# Side-chain choices for a minibinder against a CGGC domain

A surface that mixes exposed backbone, nonpolar patches and charges of both signs poses an awkward chemical problem: a binder must cover the greasy groups while finding partners for the polar ones it takes out of water. The target here, a CGGC domain-containing protein from Clostridiaceae, presents such a site to an 89-residue minibinder. All structures and binding outcomes below are computed, and none has been measured.

Target sequence: MNIGVKYCGGCNSKYDRKEFLCLLKKDFNYNFEIAELDKIYDIIIVLCGCTSCCANHYELKFKFEKILVTCKEDYYMVKNILKKYKL

Starting binder: PRPAEVLRRYVEDFERVANNYIRAKGIPKTARVEILENEERGSTYFRLLFSDGRIESIKLKGLKGMSPDEQKREARREILRVLRQVLPQ

Predicted complex (target, then binder):
Amino acid sequence: MNIGVKYCGGCNSKYDRKEFLCLLKKDFNYNFEIAELDKIYDIIIVLCGCTSCCANHYELKFKFEKILVTCKEDYYMVKNILKKYKL
Amino acid sequence: PRPAEVLRRYVEDFERVANNYIRAKGIPKTARVEILENEERGSTYFRLLFSDGRIESIKLKGLKGMSPDEQKREARREILRVLRQVLPQ
Repeated sequence: MNIGVKYCGGCNSKYDRKEFLCLLKKDFNYNFEIAELDKIYDIIIVLCGCTSCCANHYELKFKFEKILVTCKEDYYMVKNILKKYKL
Repeated sequence: PRPAEVLRRYVEDFERVANNYIRAKGIPKTARVEILENEERGSTYFRLLFSDGRIESIKLKGLKGMSPDEQKREARREILRVLRQVLPQ
């Protein structure tokens, strides 16, 4: 499972986005990399710096799901979703 | 009742709103809406399941303390906001 990560620019980060990704890497044995426009990922995780999603992720390509994260507590949403693909 | 339980009653309404938006933009696909809850935290999120197989997921925030009607209106508003961000302009 290949996961693309996009840091979306934000006006105010309420959480440490690098720490968020580090925790995901500990909980899930997937390949995480910074998303590139010319690659297709199984899942895209957008790490937004503000409470609303920024627009700069529309063009990213994915097979299954794109997950929009705006705060630290969204970790539980991401974990819940990723468990569904762990089979 | 938990917000996820309330909102699931209105999934057909959310789907109608989403598909009216998609149709108005001339985008040749449809969407289904799924309301989910993180069991441990009790937080509510939605998934937009598009007819081309794409899925977009985001947490619904600010539902605590709202009436069911207010929660419905807030979810509708958030779904439209996300559609604007994940579909072609």

In the starting model, the binder's third strand pairs with the target strand bearing E65, K66 and L68. Neighbouring binder strands and loops meet the target helix carrying D74, Y76 and M77, while the binder's second helix reaches target C53. Each step makes one or more substitutions in the current lead, the best binder up to that point, and is compared with it.

Step 1. Introduced into the binder, I55R compromises predicted affinity. Binder I55, on the third strand, rests against target E65 and shares a backbone hydrogen bond with target K66. Arginine could in principle pair with the glutamate, but the variant cannot be placed reliably on the target. Isoleucine's preference for strand geometry may count for more.

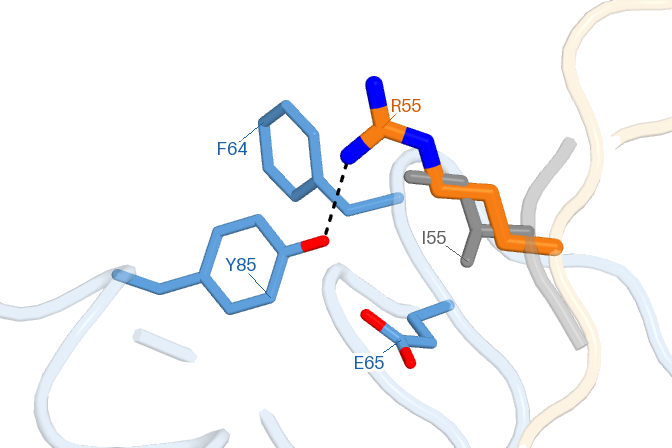
I55R near target F64, E65 and Y85, with the old side chain gray, the new one orange and target residues blue. Only one of the repeated predictions is pictured each time, with dashes for its possible hydrogen bonds; some don't hold up in repeat predictions, and the text doesn't count them.

Step 2. With N38H, predicted binding deteriorates relative to the current lead. Binder N38, on the first strand, touches target Y76 and hydrogen-bonds to its backbone. Histidine's rigid ring may fit this spot poorly, though the modelled complex is too uncertain to show it.

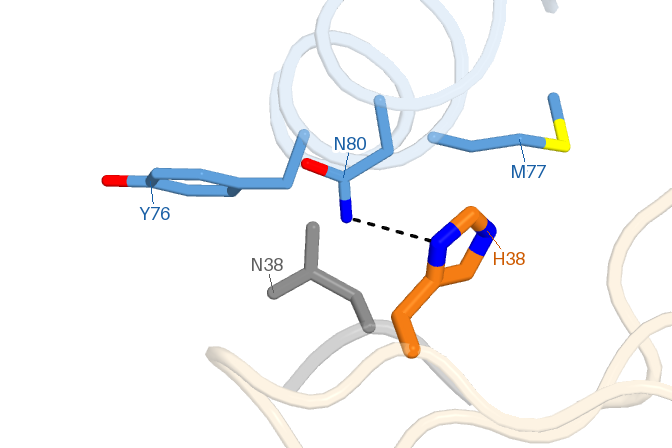
N38H beside target Y76, M77 and N80.

Step 3. The expected effect of R54Q on affinity is detrimental. Binder R54, on the third strand, lies against target F62 and near the like charge of target K66. Glutamine removes that possible repulsion, yet no dependable binding arrangement emerges. Arginine's contact with the aromatic ring may be worth the electrostatic cost.

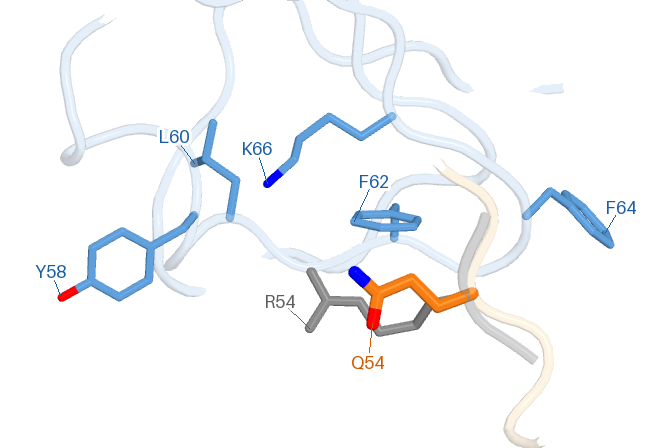
R54Q with target Y58, F62, F64 and K66.

Step 4. Placed in the third strand, I58N lowers predicted affinity. Binder I58 sits against target L68, whereas asparagine's contacts remain uncertain. A short polar side chain probably offers the leucine too little hydrocarbon surface.

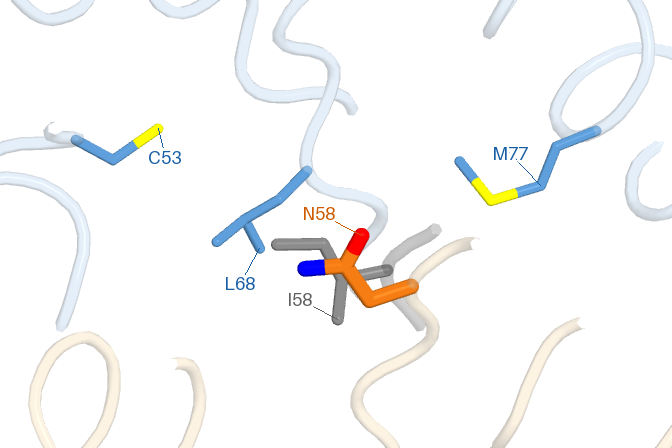
I58N near target C53, L68 and M77.

Step 5. For N38D, modelled binding falls below that of the current lead. Aspartate keeps asparagine's size, but its side chain cannot donate a hydrogen bond, which may cost the link to the backbone of target Y76. No trustworthy complex is available to check this.

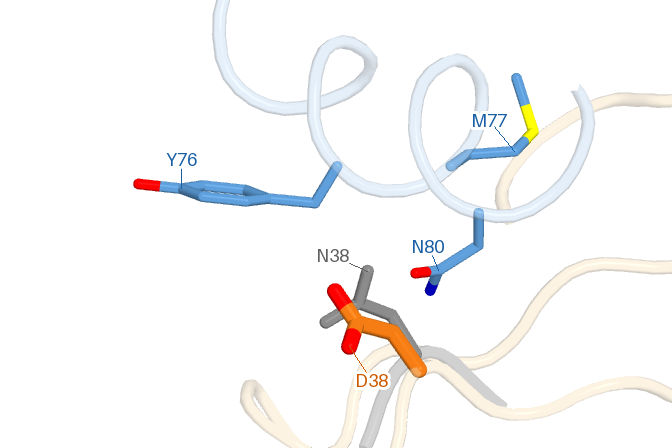
N38D beside target Y76, M77 and N80.

Step 6. The computed effect of E56Y on affinity is unfavorable. Binder E56, on the third strand, lies along target K66 and forms a salt bridge with it. Tyrosine gives up the charge and adds bulk, perhaps with nothing in compensation, and the binder's placement becomes doubtful.

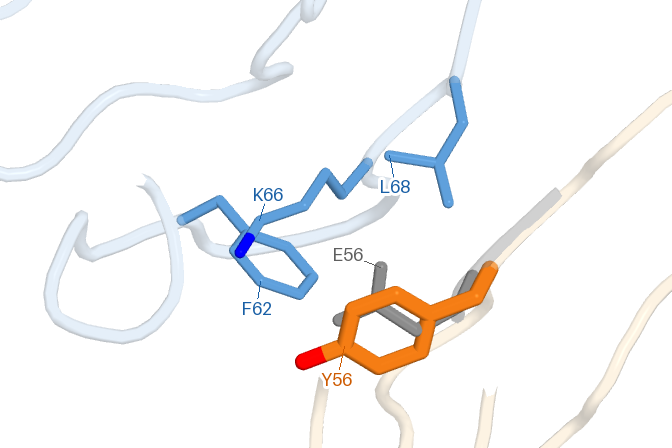
E56Y with target F62, K66 and L68.

Step 7. Introduced into the second helix, Q85Y weakens predicted affinity. Binder Q85 touches target C53 and hydrogen-bonds to its backbone. Where the tyrosine would settle is unclear, but its large ring is unlikely to reproduce the amide's fit against this target loop.

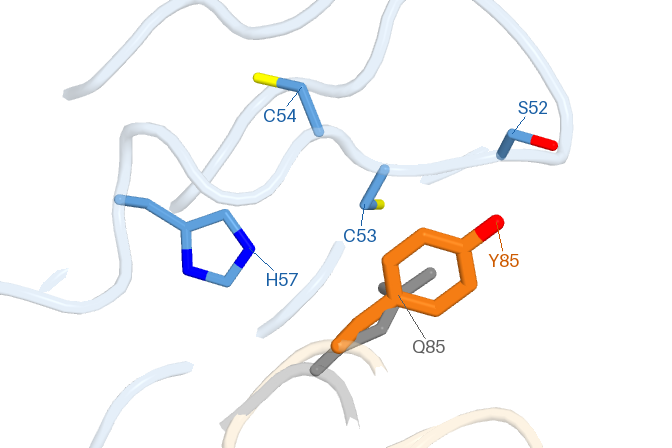
Q85Y near target S52, C53, C54 and H57.

Step 8. With R41Q/E56K, predicted binding declines from the current lead. The first substitution shortens a binder loop residue that leans on target Y76, and the second turns the partner of target K66 into a like charge. Repulsion is plausible, but the model is unreliable and the two effects cannot be separated.

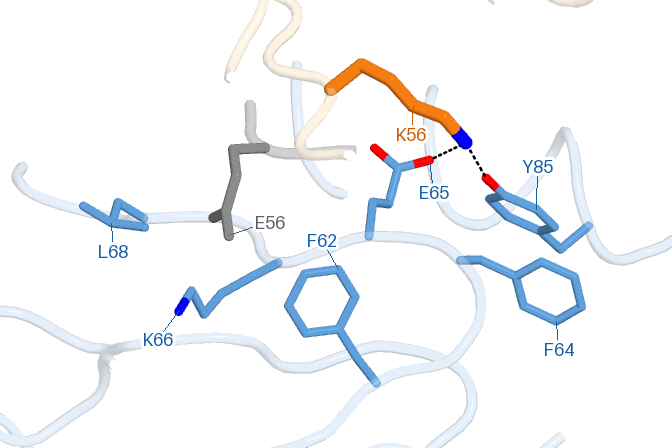
E56K with nearby target residues, including F62, E65, K66 and L68.

Step 9. The effect of Q85I on affinity is predicted to be harmful. Isoleucine's side chain cannot hydrogen-bond to the backbone of target C53, and no convincing complex results. Together with the tyrosine variant, this suggests that the position suits a flexible polar group better than hydrophobic bulk.

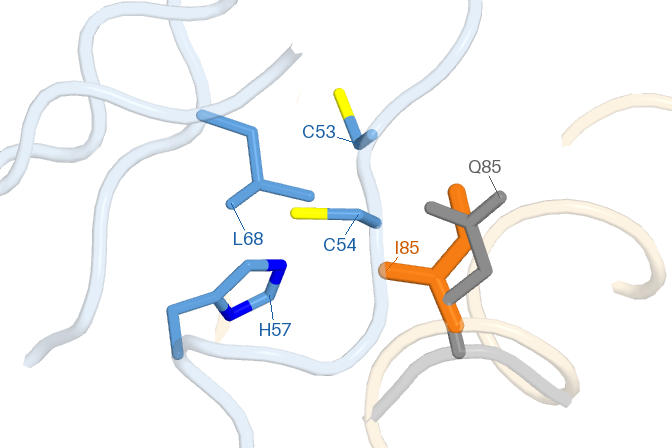
Q85I near target C53, C54, H57 and L68.

Step 10. Made alone in the binder, E56V compromises computed affinity. Valine generally suits strands, but it cannot keep the salt bridge to target K66, and its own contacts are unresolved. In this lead, the lost charge pair apparently goes uncompensated.

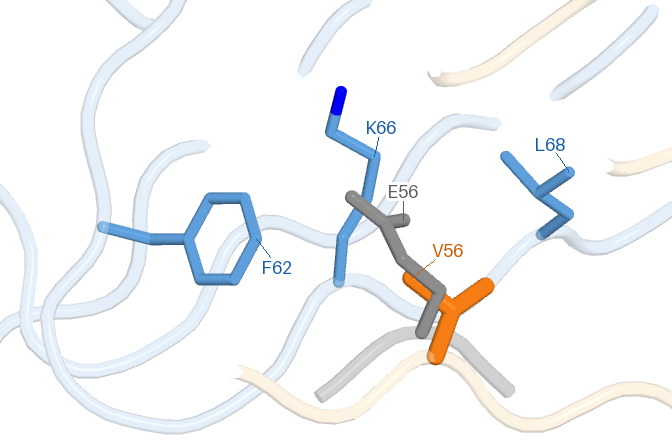
E56V with target F62, K66 and L68.

Step 11. For Y45F/E56D, binding is expected to deteriorate. Binder Y45, which meets target M77 from the second strand, loses its hydroxyl, while the acid facing target K66 becomes shorter. Both changes are conservative, yet the binding geometry turns uncertain, and either could be responsible.

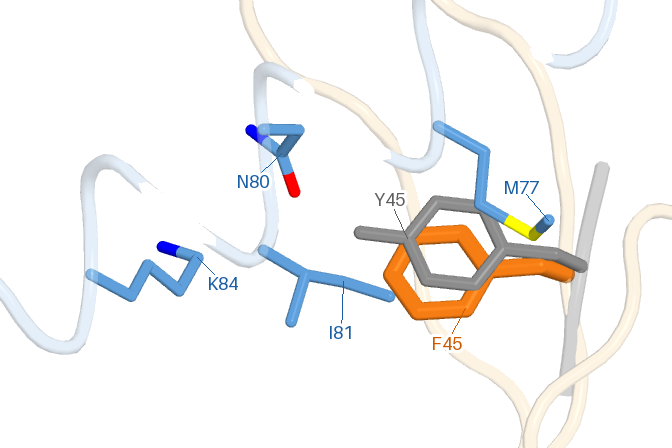
Y45F near target M77, N80, I81 and K84.

Step 12. The predicted effect of N38E on affinity is strongly beneficial. Binder E38 gives up the hydrogen bond to the backbone of target Y76 but now lies across target Y76, M77 and N80. The adjoining binder loop also engages: E39 makes a backbone hydrogen bond to target N80, and binder E40 touches target Y76 and forms a salt bridge with target K79. Since aspartate carries the same charge and fares worse, glutamate's extra reach is the likely difference. This variant becomes the current lead.

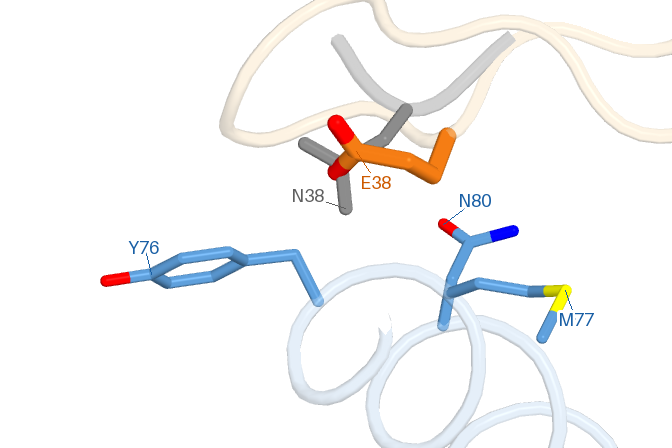
N38E beside target Y76, M77 and N80.

Step 13. Introduced into that loop, E40L severely compromises predicted affinity. Leucine might still cover target Y76, but it cannot pair with target K79, and the binder no longer has a well-defined placement. The size of the loss suggests that this charge pair helps anchor the loop.

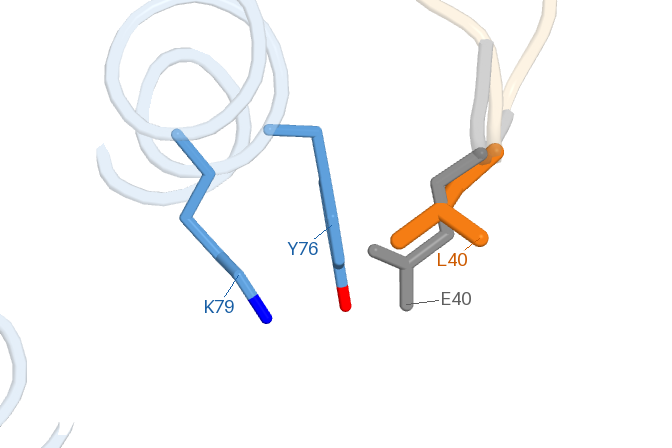
E40L with target Y76 and K79.

Step 14. With K59R, modelled binding improves on the current lead. At this third-strand position, lysine and arginine both touch target D74 and M77 and form a salt bridge with the aspartate, so the contacts alone do not explain the gain. Arginine's broad, flat charged group may simply fit better. K59R is carried forward.

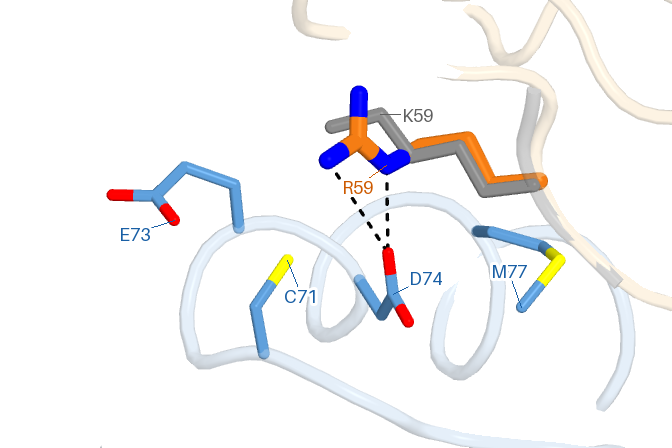
K59R near target C71, E73, D74 and M77.

Step 15. The expected effect of I58K on affinity is beneficial. Lysine keeps isoleucine's contact with target L68, presumably through a long hydrocarbon stem that asparagine lacks. No new contact accounts for the improvement, but the model illustrates how a charged residue can still cover a nonpolar one. I58K joins the lead.

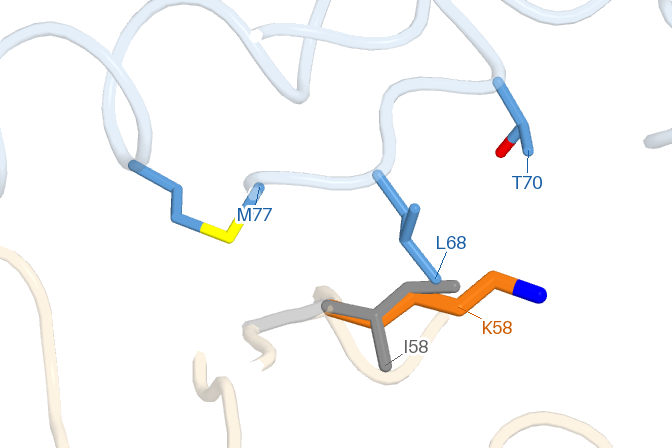
I58K with target L68, T70 and M77.

Step 16. Placed in the third strand, S57A leaves predicted affinity roughly conserved. Alanine loses serine's hydrogen bond to target E65 but retains the backbone pairing with target K66 and L68. The hydroxyl therefore seems dispensable. With no clear gain, the lead keeps S57.

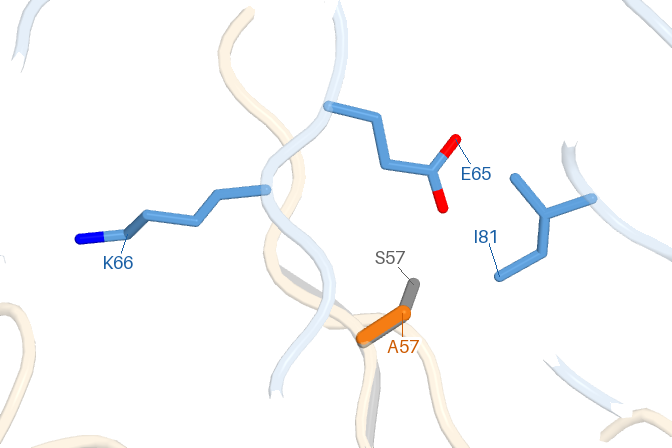
S57A near target E65, K66 and I81.

Step 17. For I55V/S57D, predicted binding deteriorates sharply. In the current lead, these positions pair with the backbone of target F64, K66 and L68, and both contact target E65. Valine trims one side chain, while aspartate brings a negative charge toward that glutamate. Repulsion could disrupt the pairing, but the variant yields no credible complex and neither substitution is tested alone.

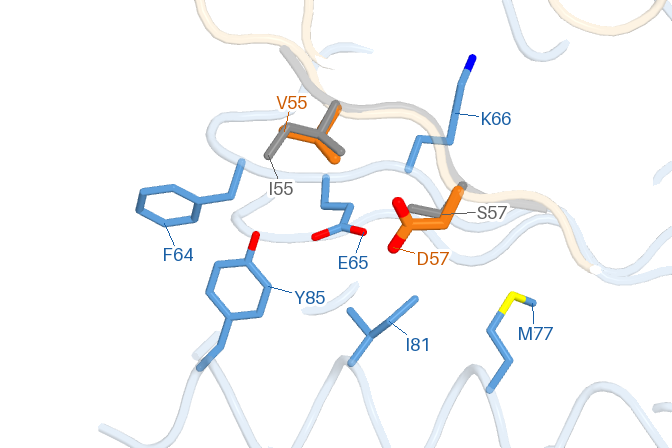
I55V/S57D laid onto the earlier design's pose, with target residues including F64, E65, K66 and I81.

Step 18. From R59M, little effect on affinity is expected. Methionine stays against target D74 and M77 but loses the salt bridge, along with a contact that arginine makes with target E73 in this lead. Meanwhile binder K61 picks up a salt bridge to target D74, which may offset the loss. The lead keeps R59.

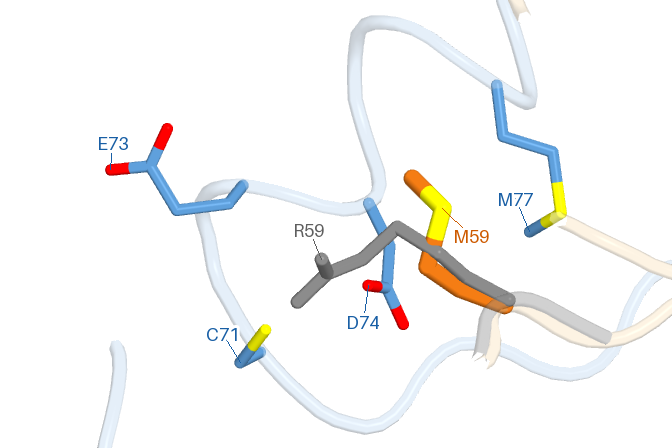
R59M near target C71, E73, D74 and M77.

Step 19. Introduced together, E56V/K58W improve predicted affinity. Binder V56 leaves target K66 for target L68, which binder W58 also covers. Elsewhere, binder R54 gains a hydrogen bond to the backbone of target F62, binder Q85 gains one to target H57, and binder K61 pairs with target D74. The salt bridge from binder R47 to target E65 is lost. E56V alone was unfavorable in the starting binder, so a shared nonpolar patch may now repay the missing charge, although tryptophan or the intervening substitutions could instead be masking a cost. Both changes are kept.

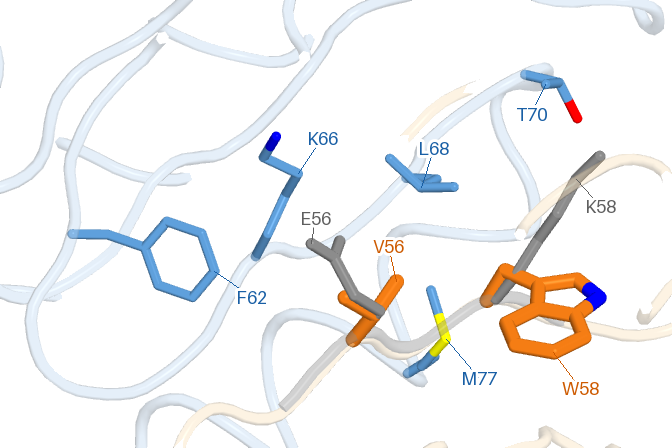
E56V/K58W with target F62, K66, L68, T70 and M77.

The best design overall carries N38E/E56V/I58W/K59R. Its interface is modelled with confidence, and it is predicted to bind far better than the start.

Final binder: PRPAEVLRRYVEDFERVANNYIRAKGIPKTARVEILEEEERGSTYFRLLFSDGRIVSWRLKGLKGMSPDEQKREARREILRVLRQVLPQ

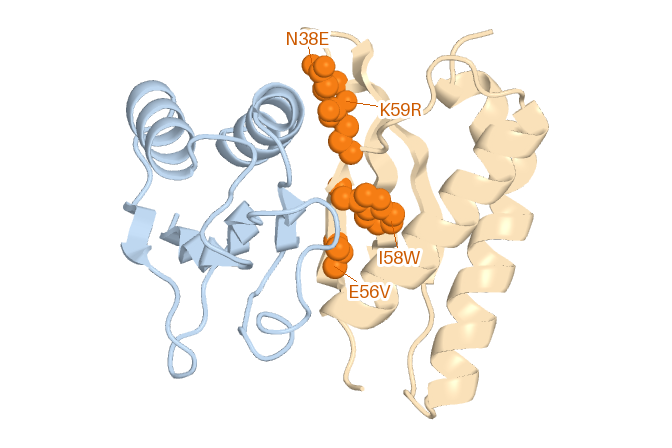
The final complex, with the target pale blue, the binder pale orange and the side chains of N38E/E56V/I58W/K59R as orange spheres.

Along the target strand, the predictions favor intact backbone pairing, with isoleucine at binder position 55 and a small neutral residue, serine or alanine, at 57. Arginine at binder position 54 suits target F62. Target L68 calls for ample hydrocarbon surface at binder position 58, and the best combination tried is tryptophan there with valine at 56.

Against the target helix, they favor glutamate at binder position 38 to span target Y76, M77 and N80, and another at binder position 40 to meet target K79. Binder position 59 does best with a long side chain, arginine or methionine, over target D74 and M77, with binder R59 or K61 supplying a positive partner for the aspartate. At the target's C53 loop, glutamine is preferred in binder position 85.

In the binder, the predictions argue against histidine or aspartate at 38, leucine at 40, arginine at 55, a short polar residue at 58 and hydrophobic replacements at 85. An acid at 57 is suspect, though tested only in a pair, and giving up the salt bridge at 56 is favored only in company with other changes.